# Designing a minibinder for a phosphopantetheine attachment site

Our target is a phosphopantetheine attachment site from Actinomycetes.

Target sequence: MTATDHADTDTSTATADATATVDLLVAVYRETLGTAGLDRDSDFYEVGGDSLTAFQITGRIQEALGVEVPVSLVFAYPTPADLASVVDSDFVRV

Starting minibinder: SPELAEALFRLFKEVRKHPRDARLKDLARAVAMPIAKGRSSDEPLRRLKDHVRGNLPGGDVARFEPIFRLLDEALEAIRRAAQ

Structure prediction before any mutation:
Amino acid sequence: MTATDHADTDTSTATADATATVDLLVAVYRETLGTAGLDRDSDFYEVGGDSLTAFQITGRIQEALGVEVPVSLVFAYPTPADLASVVDSDFVRV
Amino acid sequence: SPELAEALFRLFKEVRKHPRDARLKDLARAVAMPIAKGRSSDEPLRRLKDHVRGNLPGGDVARFEPIFRLLDEALEAIRRAAQ
């Protein structure tokens, strides 16, 4: 437990785990959707997401975090930041 | 359930066409979260349907109605399997 380490100057209001989740999801979205400029606020639909890529995203989340995130949450929370917040609140792993 | 996933994809795709209706977005999310957790979405879905039917033009309502039918059918099938 490294409780003496503060959150750095990260814009996230959550713990370091929340920051790690956002960074992971940005990487997953980039690999799945192929968009180099994709960041934490990029919208799944705006960057060409569909049902197939949503299943690919949830599959990669399961591989990385051991968390079974239904595709419905990718649809409902279409940015890495929004999805990370829900994953951390309701599906926390690792 | 692939049927439920498709219905939810279509729901949020249609919801996005109404960016000025923040309540519509919030109501759709209120349906999706209980579903993701394996909980009842009956009350949130009723509220979503009431909002659409009461606040959107008839042409938009007509696009939502088959989505609502697919959602109802998929959720009923899941309920039966849990019984």
């Amino acid at each position: 437990m490294t409780a003496t380490d503060h959150a750095d100057t990260d814009t996230s209001t959550a713990t370091a785990d929340a920051t790690a989740t956002v960074d992971l999801l940005v990487a997953v979205y980039r690999e799945t959707l192929g968009t180099a400029g994709l960041d934490r606020d990029s919208d799944f639909y705006e960057v060409g997401g569909d049902s197939l890529t949503a299943f690919q995203i949830t599959g990669r989340i399961q591989e990385a975090l051991g968390v079974e995130v239904p595709v419905s949450l990718v649809f409902a929370y279409p940015t890495p930041a929004d999805l990370a917040s829900v994953v951390d609140s309701d599906f926390v792993r690792v | 359930s692939p049927e439920l996933a498709e219905a939810l994809f279509r729901l949020f795709k249609e919801v996005r066409k109404h960016p000025r209706d923040a309540r519509l977005k919030d109501l759709a999310r209120a349906v999706a979260m209980p579903i993701a957790k394996g909980r009842s979405s009956d009350e949130p879905l009723r509220r979503l349907k009431d909002h659409v039917r009461g606040n959107l033009p008839g042409g938009d309502v007509a696009r939502f109605e088959p989505i609502f039918r697919l959602l109802d059918e998929a959720l009923e099938a899941i309920r039966r399997a849990a019984q």

Every structure and every effect on binding we discuss is a computer prediction, not a laboratory measurement.

## 1. F12Y and A36F

Following F12Y and A36F, this binder is predicted to bind more weakly than the starting design, our template. On the binder's first helix, Y12 keeps the phenylalanine's contacts with the target's F75 and A76 but adds a polar hydroxyl. On its second helix, the bulky F36 still meets the target's P70, while trading L73 for F91. Either mutation could be responsible, and we carry neither forward.

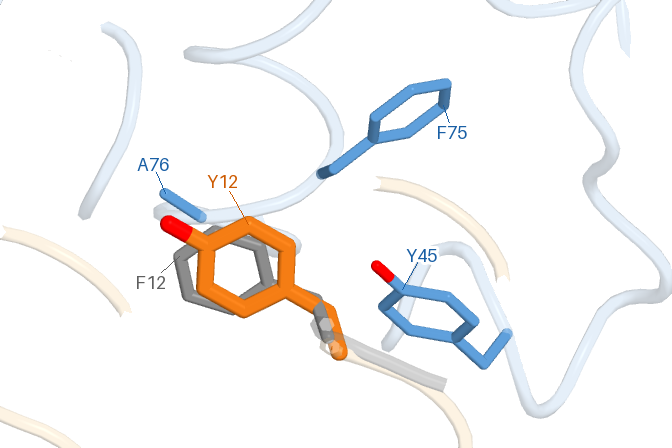
F12Y near the target's Y45, F75 and A76, with the old side chain gray, the new one orange and target residues blue. Dashes in these pictures mark polar contacts in a single prediction; a bond that most other predictions lack is treated as absent in the text.

## 2. R29H and A36L

For the R29H and A36L variant, the predicted strength of binding shrinks. The binder's R29, on helix 2, hydrogen-bonds to the backbone of target A76, rests against Y77 and forms a salt bridge with D82. The shorter histidine keeps only Y77. Meanwhile, L36 holds on to the target's P70 but loses L73, so we again have two suspects.

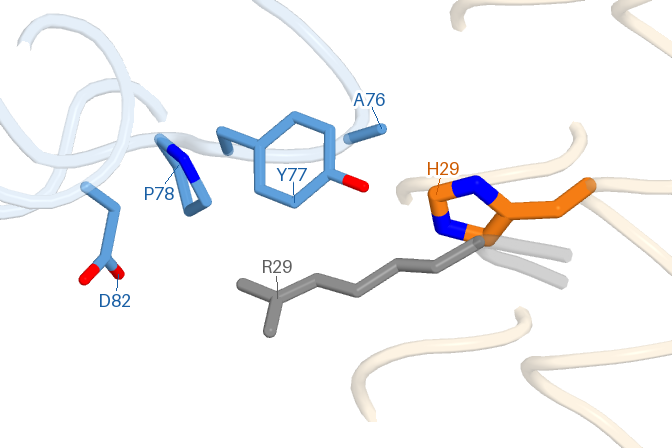
R29H beside the target's A76, Y77, P78 and D82.

## 3. F9L and A32H

Together, F9L and A32H are predicted to be neutral for binding. Leucine at binder position 9, on helix 1, preserves the hydrophobic contacts with target Y45 and F75 but gives up D50. On helix 2, where A32 only grazed the target, histidine hydrogen-bonds to S72 and lies against S72, L73 and A76. A gain may be offsetting a loss. The template stays as it is.

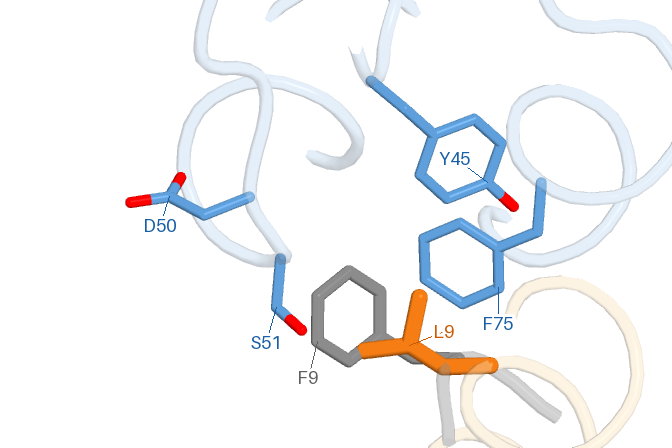
F9L among the target's Y45, D50, S51 and F75.

## 4. K37R

Following K37R, we expect the binder to bind about as strongly as before. Lysine and arginine both offer a positive charge on a long arm, and from this spot on helix 2 both form a salt bridge with the target's D90. We keep the lysine.

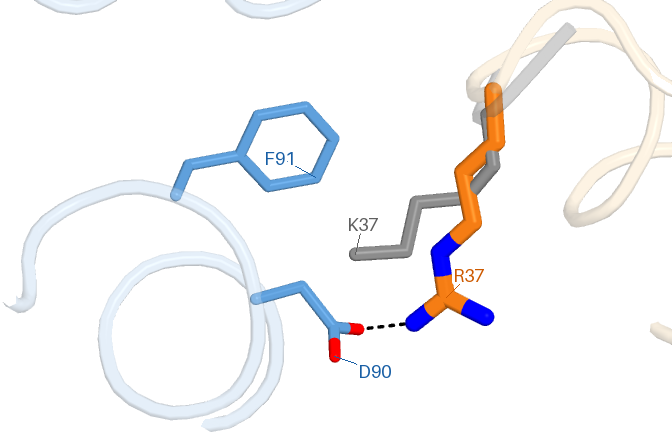
K37R next to the target's D90 and F91.

## 5. R29W and A32K

With R29W and A32K, predicted binding weakens. Tryptophan lies against the target's L73 and A76, but loses the arginine's hydrogen bond, salt bridge and Y77 contact. The new lysine touches target S72, and the binder's A36 comes away from P70. Two large side chains about a turn apart may disturb how helix 2 sits.

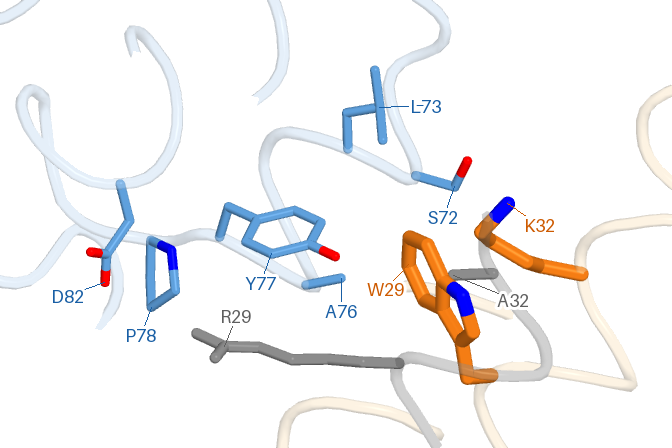
R29W and A32K facing the target's S72, L73, A76, Y77 and D82.

## 6. K13G

K13G is favorable for binding in the prediction. The lysine, on helix 1, only brushed the target's Y45. With that side chain gone, the binder's backbone at position 13 hydrogen-bonds to Y45. Glycine usually costs a helix some stability, but here it plausibly lets the tyrosine come closer. This variant becomes our template.

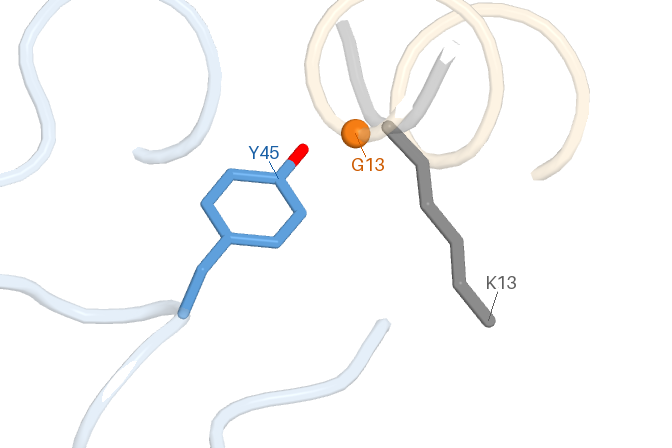
K13G alongside the target's Y45.

## 7. A36V

Following A36V, the modelled binder holds the target more weakly. Valine keeps the target's P70 and picks up F91, but loses L73, just as phenylalanine and leucine did. This time the mutation stands alone, so we can blame position 36. Alanine's small size probably lets helix 2 settle close to the target, and we keep it.

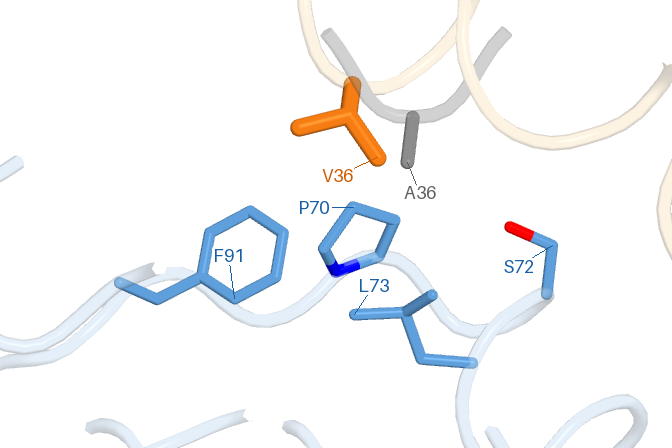
A36V near the target's P70, S72, L73 and F91.

## 8. E6K

For the E6K variant, the predicted strength of binding persists. The binder's E6, early in helix 1, hydrogen-bonds to the target's S51, whereas lysine finds no lasting partner. We can reverse the charge and lose that bond with little effect, which suggests it contributes little. The template keeps E6.

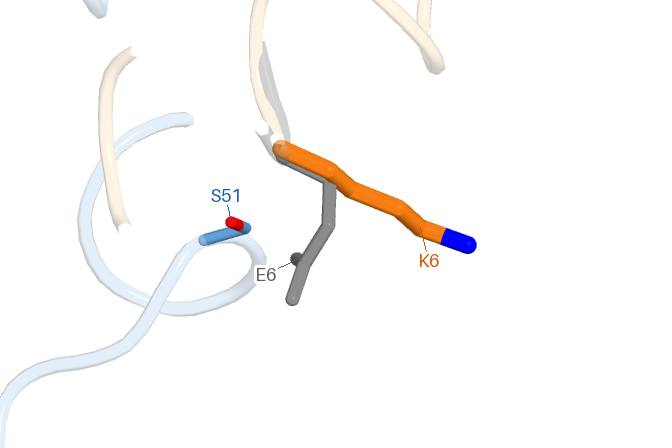
E6K and the target's S51.

## 9. F12R and M33R

F12R with M33R is predicted to be highly unfavorable for binding. In the template, F12 nestles against the target's Y45, F75 and A76, while M33, on helix 2, covers L73 and Y77. The arginines do find partners: R12 forms a salt bridge with target D43, and R33 pairs with D82 and hydrogen-bonds to the A76 backbone.

But look at the cost. R12 abandons F75 and A76, R33 leaves L73, and the whole binder shifts. Its A5 loses target F55, its F9 loses F44, and the G13 hydrogen bond disappears. New salt bridges apparently cannot pay for the disrupted hydrophobic packing.

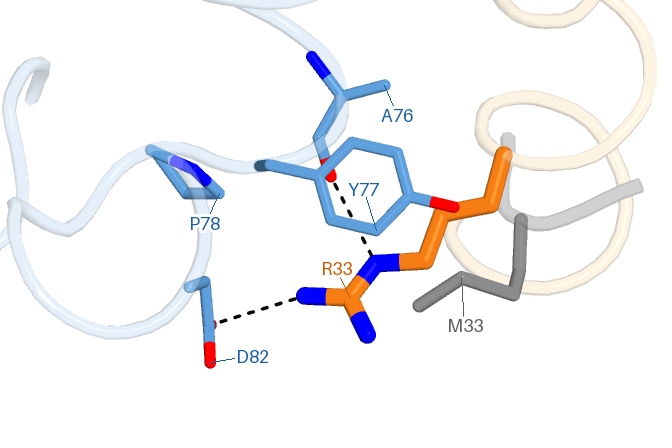
M33R near the target's A76, Y77 and D82, with the old binder superimposed on the new pose.

## 10. R29F and K37H

Following R29F and K37H, predicted binding is about as strong as before. Phenylalanine gives up the arginine's polar bonds but spreads over the target's L73, A76 and Y77, perhaps a fair exchange. H37 makes no lasting contact, though in this template K37 hardly reaches target D90 anyway. We adopt neither mutation, but we learn that arginine is replaceable at position 29.

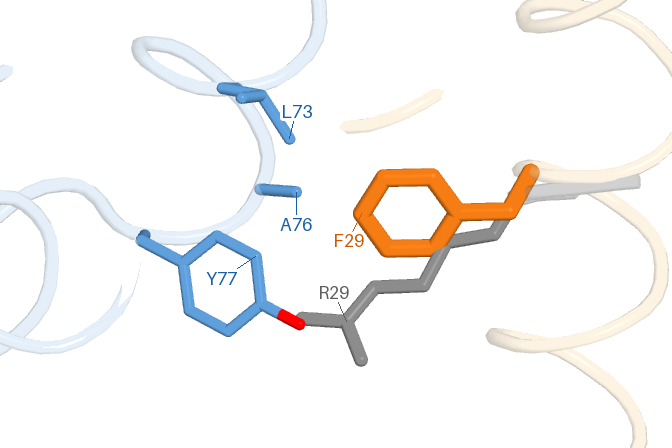
R29F against the target's L73, A76 and Y77, with the old binder overlaid on the new pose.

## 11. F9S

For the F9S variant, the computed strength of binding drops. The template's F9 touches the target's F44, Y45, D50 and F75. Serine retains the backbone hydrogen bond to Y45, but of that packing only F75 remains. The neighbors suffer too: binder L8 loses F75, and G13 loses its bond to Y45. A small polar side chain seems unable to fill this largely aromatic site.

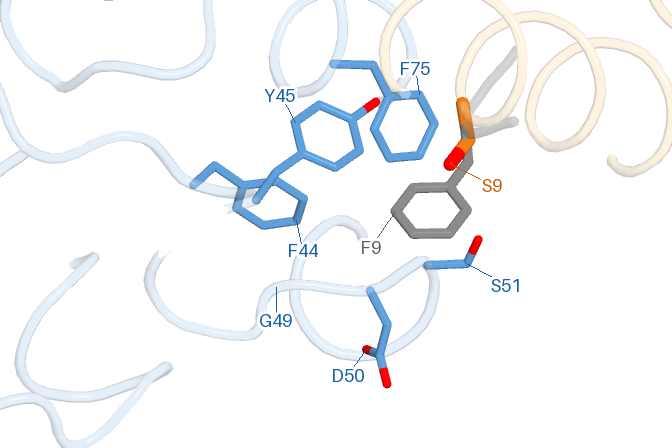
F9S surrounded by the target's F44, Y45, D50 and F75.

## 12. E6R and A32K

The combination of E6R and A32K is strongly unfavorable for predicted binding. R6 loses the hydrogen bond to target S51. K32 reaches the target's A76 backbone and Y77, the very contacts that the binder's R29 now loses, and binder A36 parts from P70. Since E6K was tolerated, and both A32K variants lose that P70 contact, I suspect the lysine, although we never see it alone.

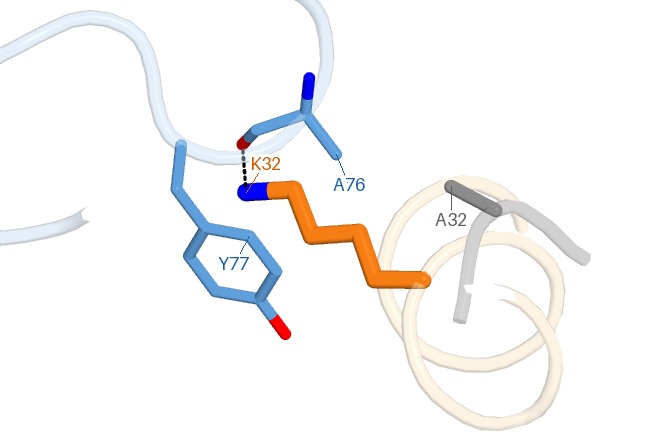
A32K beside the target's A76 and Y77, with the old binder laid over the new pose.

## 13. F9K

Following F9K, the binder is expected to bind more weakly. Like serine, lysine keeps the backbone bond to target Y45 and the contact with F75, but loses the rest of the ring's packing. Along helix 1, binder A5, E6 and L8 lose their contacts with F55, S51 and F75, respectively, although M33 gains target V86. Length alone seems insufficient here; the tolerated leucine suggests that hydrophobic bulk matters.

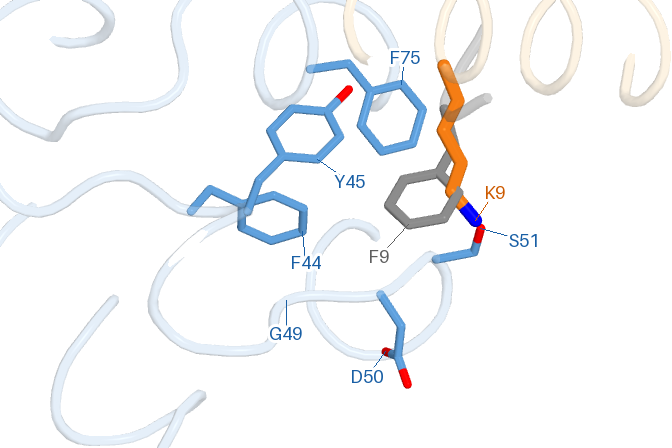
F9K amid the target's F44, Y45, D50 and F75.

## 14. R16L and R29S

With R16L and R29S, the predicted strength of binding holds steady. On helix 1, L16 gives up salt bridges to the target's D43 and E46, but still leans on Y45 and adds P78. S29 has no stable contact, and binder A36 loses P70. Notice, though, that the binder's K25 steps in at target A76 and Y77, backbone hydrogen bond included, which may cushion the loss. The template is unchanged.

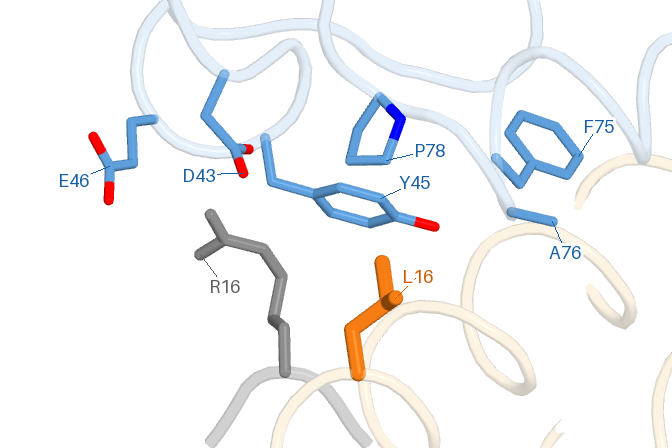
R16L near the target's D43, Y45, E46 and P78.

## 15. F12E and R16L

F12E with R16L is predicted to be severely unfavorable for binding. No reliable bound arrangement emerges, so we cannot read off new contacts. We have just seen R16L tolerated in another pairing, which points toward F12E. Glutamate would put a negative charge where a ring met the target's Y45, F75 and A76, on an already acidic protein.

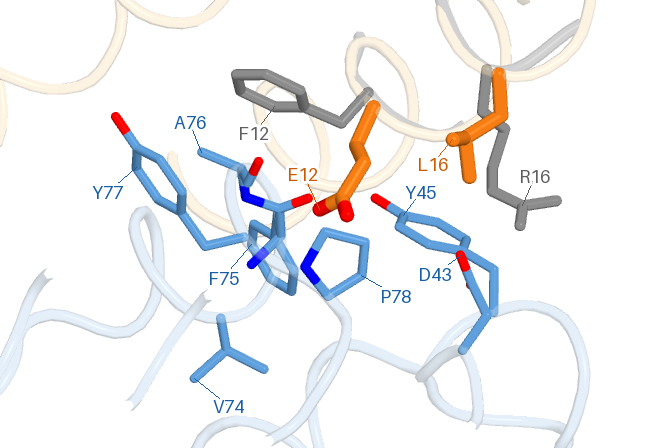
F12E and R16L near the target's D43, Y45, F75 and A76, with the variant placed on the earlier design's pose.

## 16. L8F and D60S

Following L8F and D60S, this binder is predicted to bind more strongly. On helix 1, L8 touched the target's F75; the broader phenylalanine covers both F75 and S72. The binder's R29 also gains packing against target A76. Position 60, on helix 4, has no steady contact with the target before or after. The added ring is the likelier explanation, but we cannot separate the two mutations, and both enter the template.

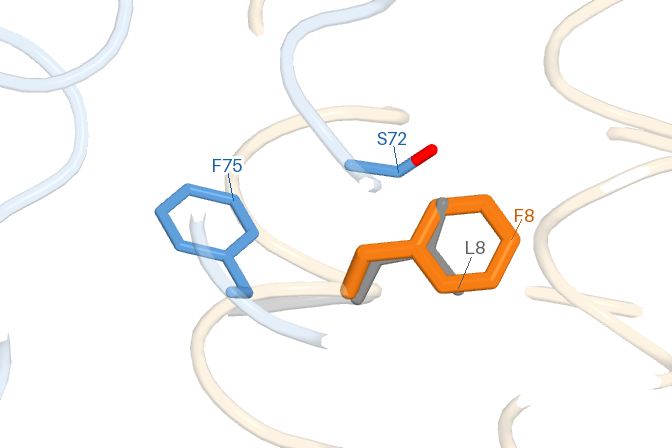
L8F against the target's S72 and F75.

## The final design

Our best design carries L8F, K13G and D60S. Its predicted binding is far better than that of the starting design, and its interface is modelled with confidence.

Final sequence: SPELAEAFFRLFGEVRKHPRDARLKDLARAVAMPIAKGRSSDEPLRRLKDHVRGNLPGGSVARFEPIFRLLDEALEAIRRAAQ

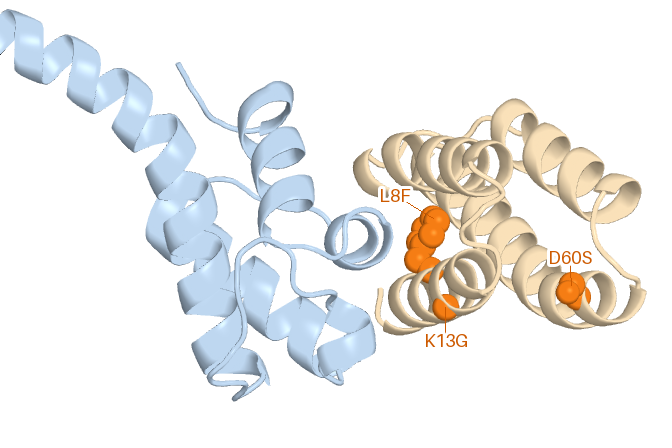
The final complex, with the target pale blue, the binder pale orange and side chains that differ from the start as orange spheres.

So what does this target want? The predictions favor a hydrophobic face on the binder's first helix, with phenylalanines at 8, 9 and 12 gathered around the target's F75, and the latter two also meeting Y45. Leucine may serve at 9, but serine and lysine there weaken predicted binding, and both variants with a charge at 12 fare much worse. At 13, glycine is favored over lysine, apparently opening the backbone to target Y45.

On the second helix, the predictions favor keeping the small alanine at 36, against target P70, and probably a hydrophobic residue such as methionine at 33, against L73. Lysine at 32 looks best avoided, though it only ever comes paired with another mutation.

The charged residues at binder positions 6, 16, 29 and 37 are more negotiable, since each can be replaced in some variant with little predicted change. Above all, the predictions favor protecting the close hydrophobic fit over adding salt bridges.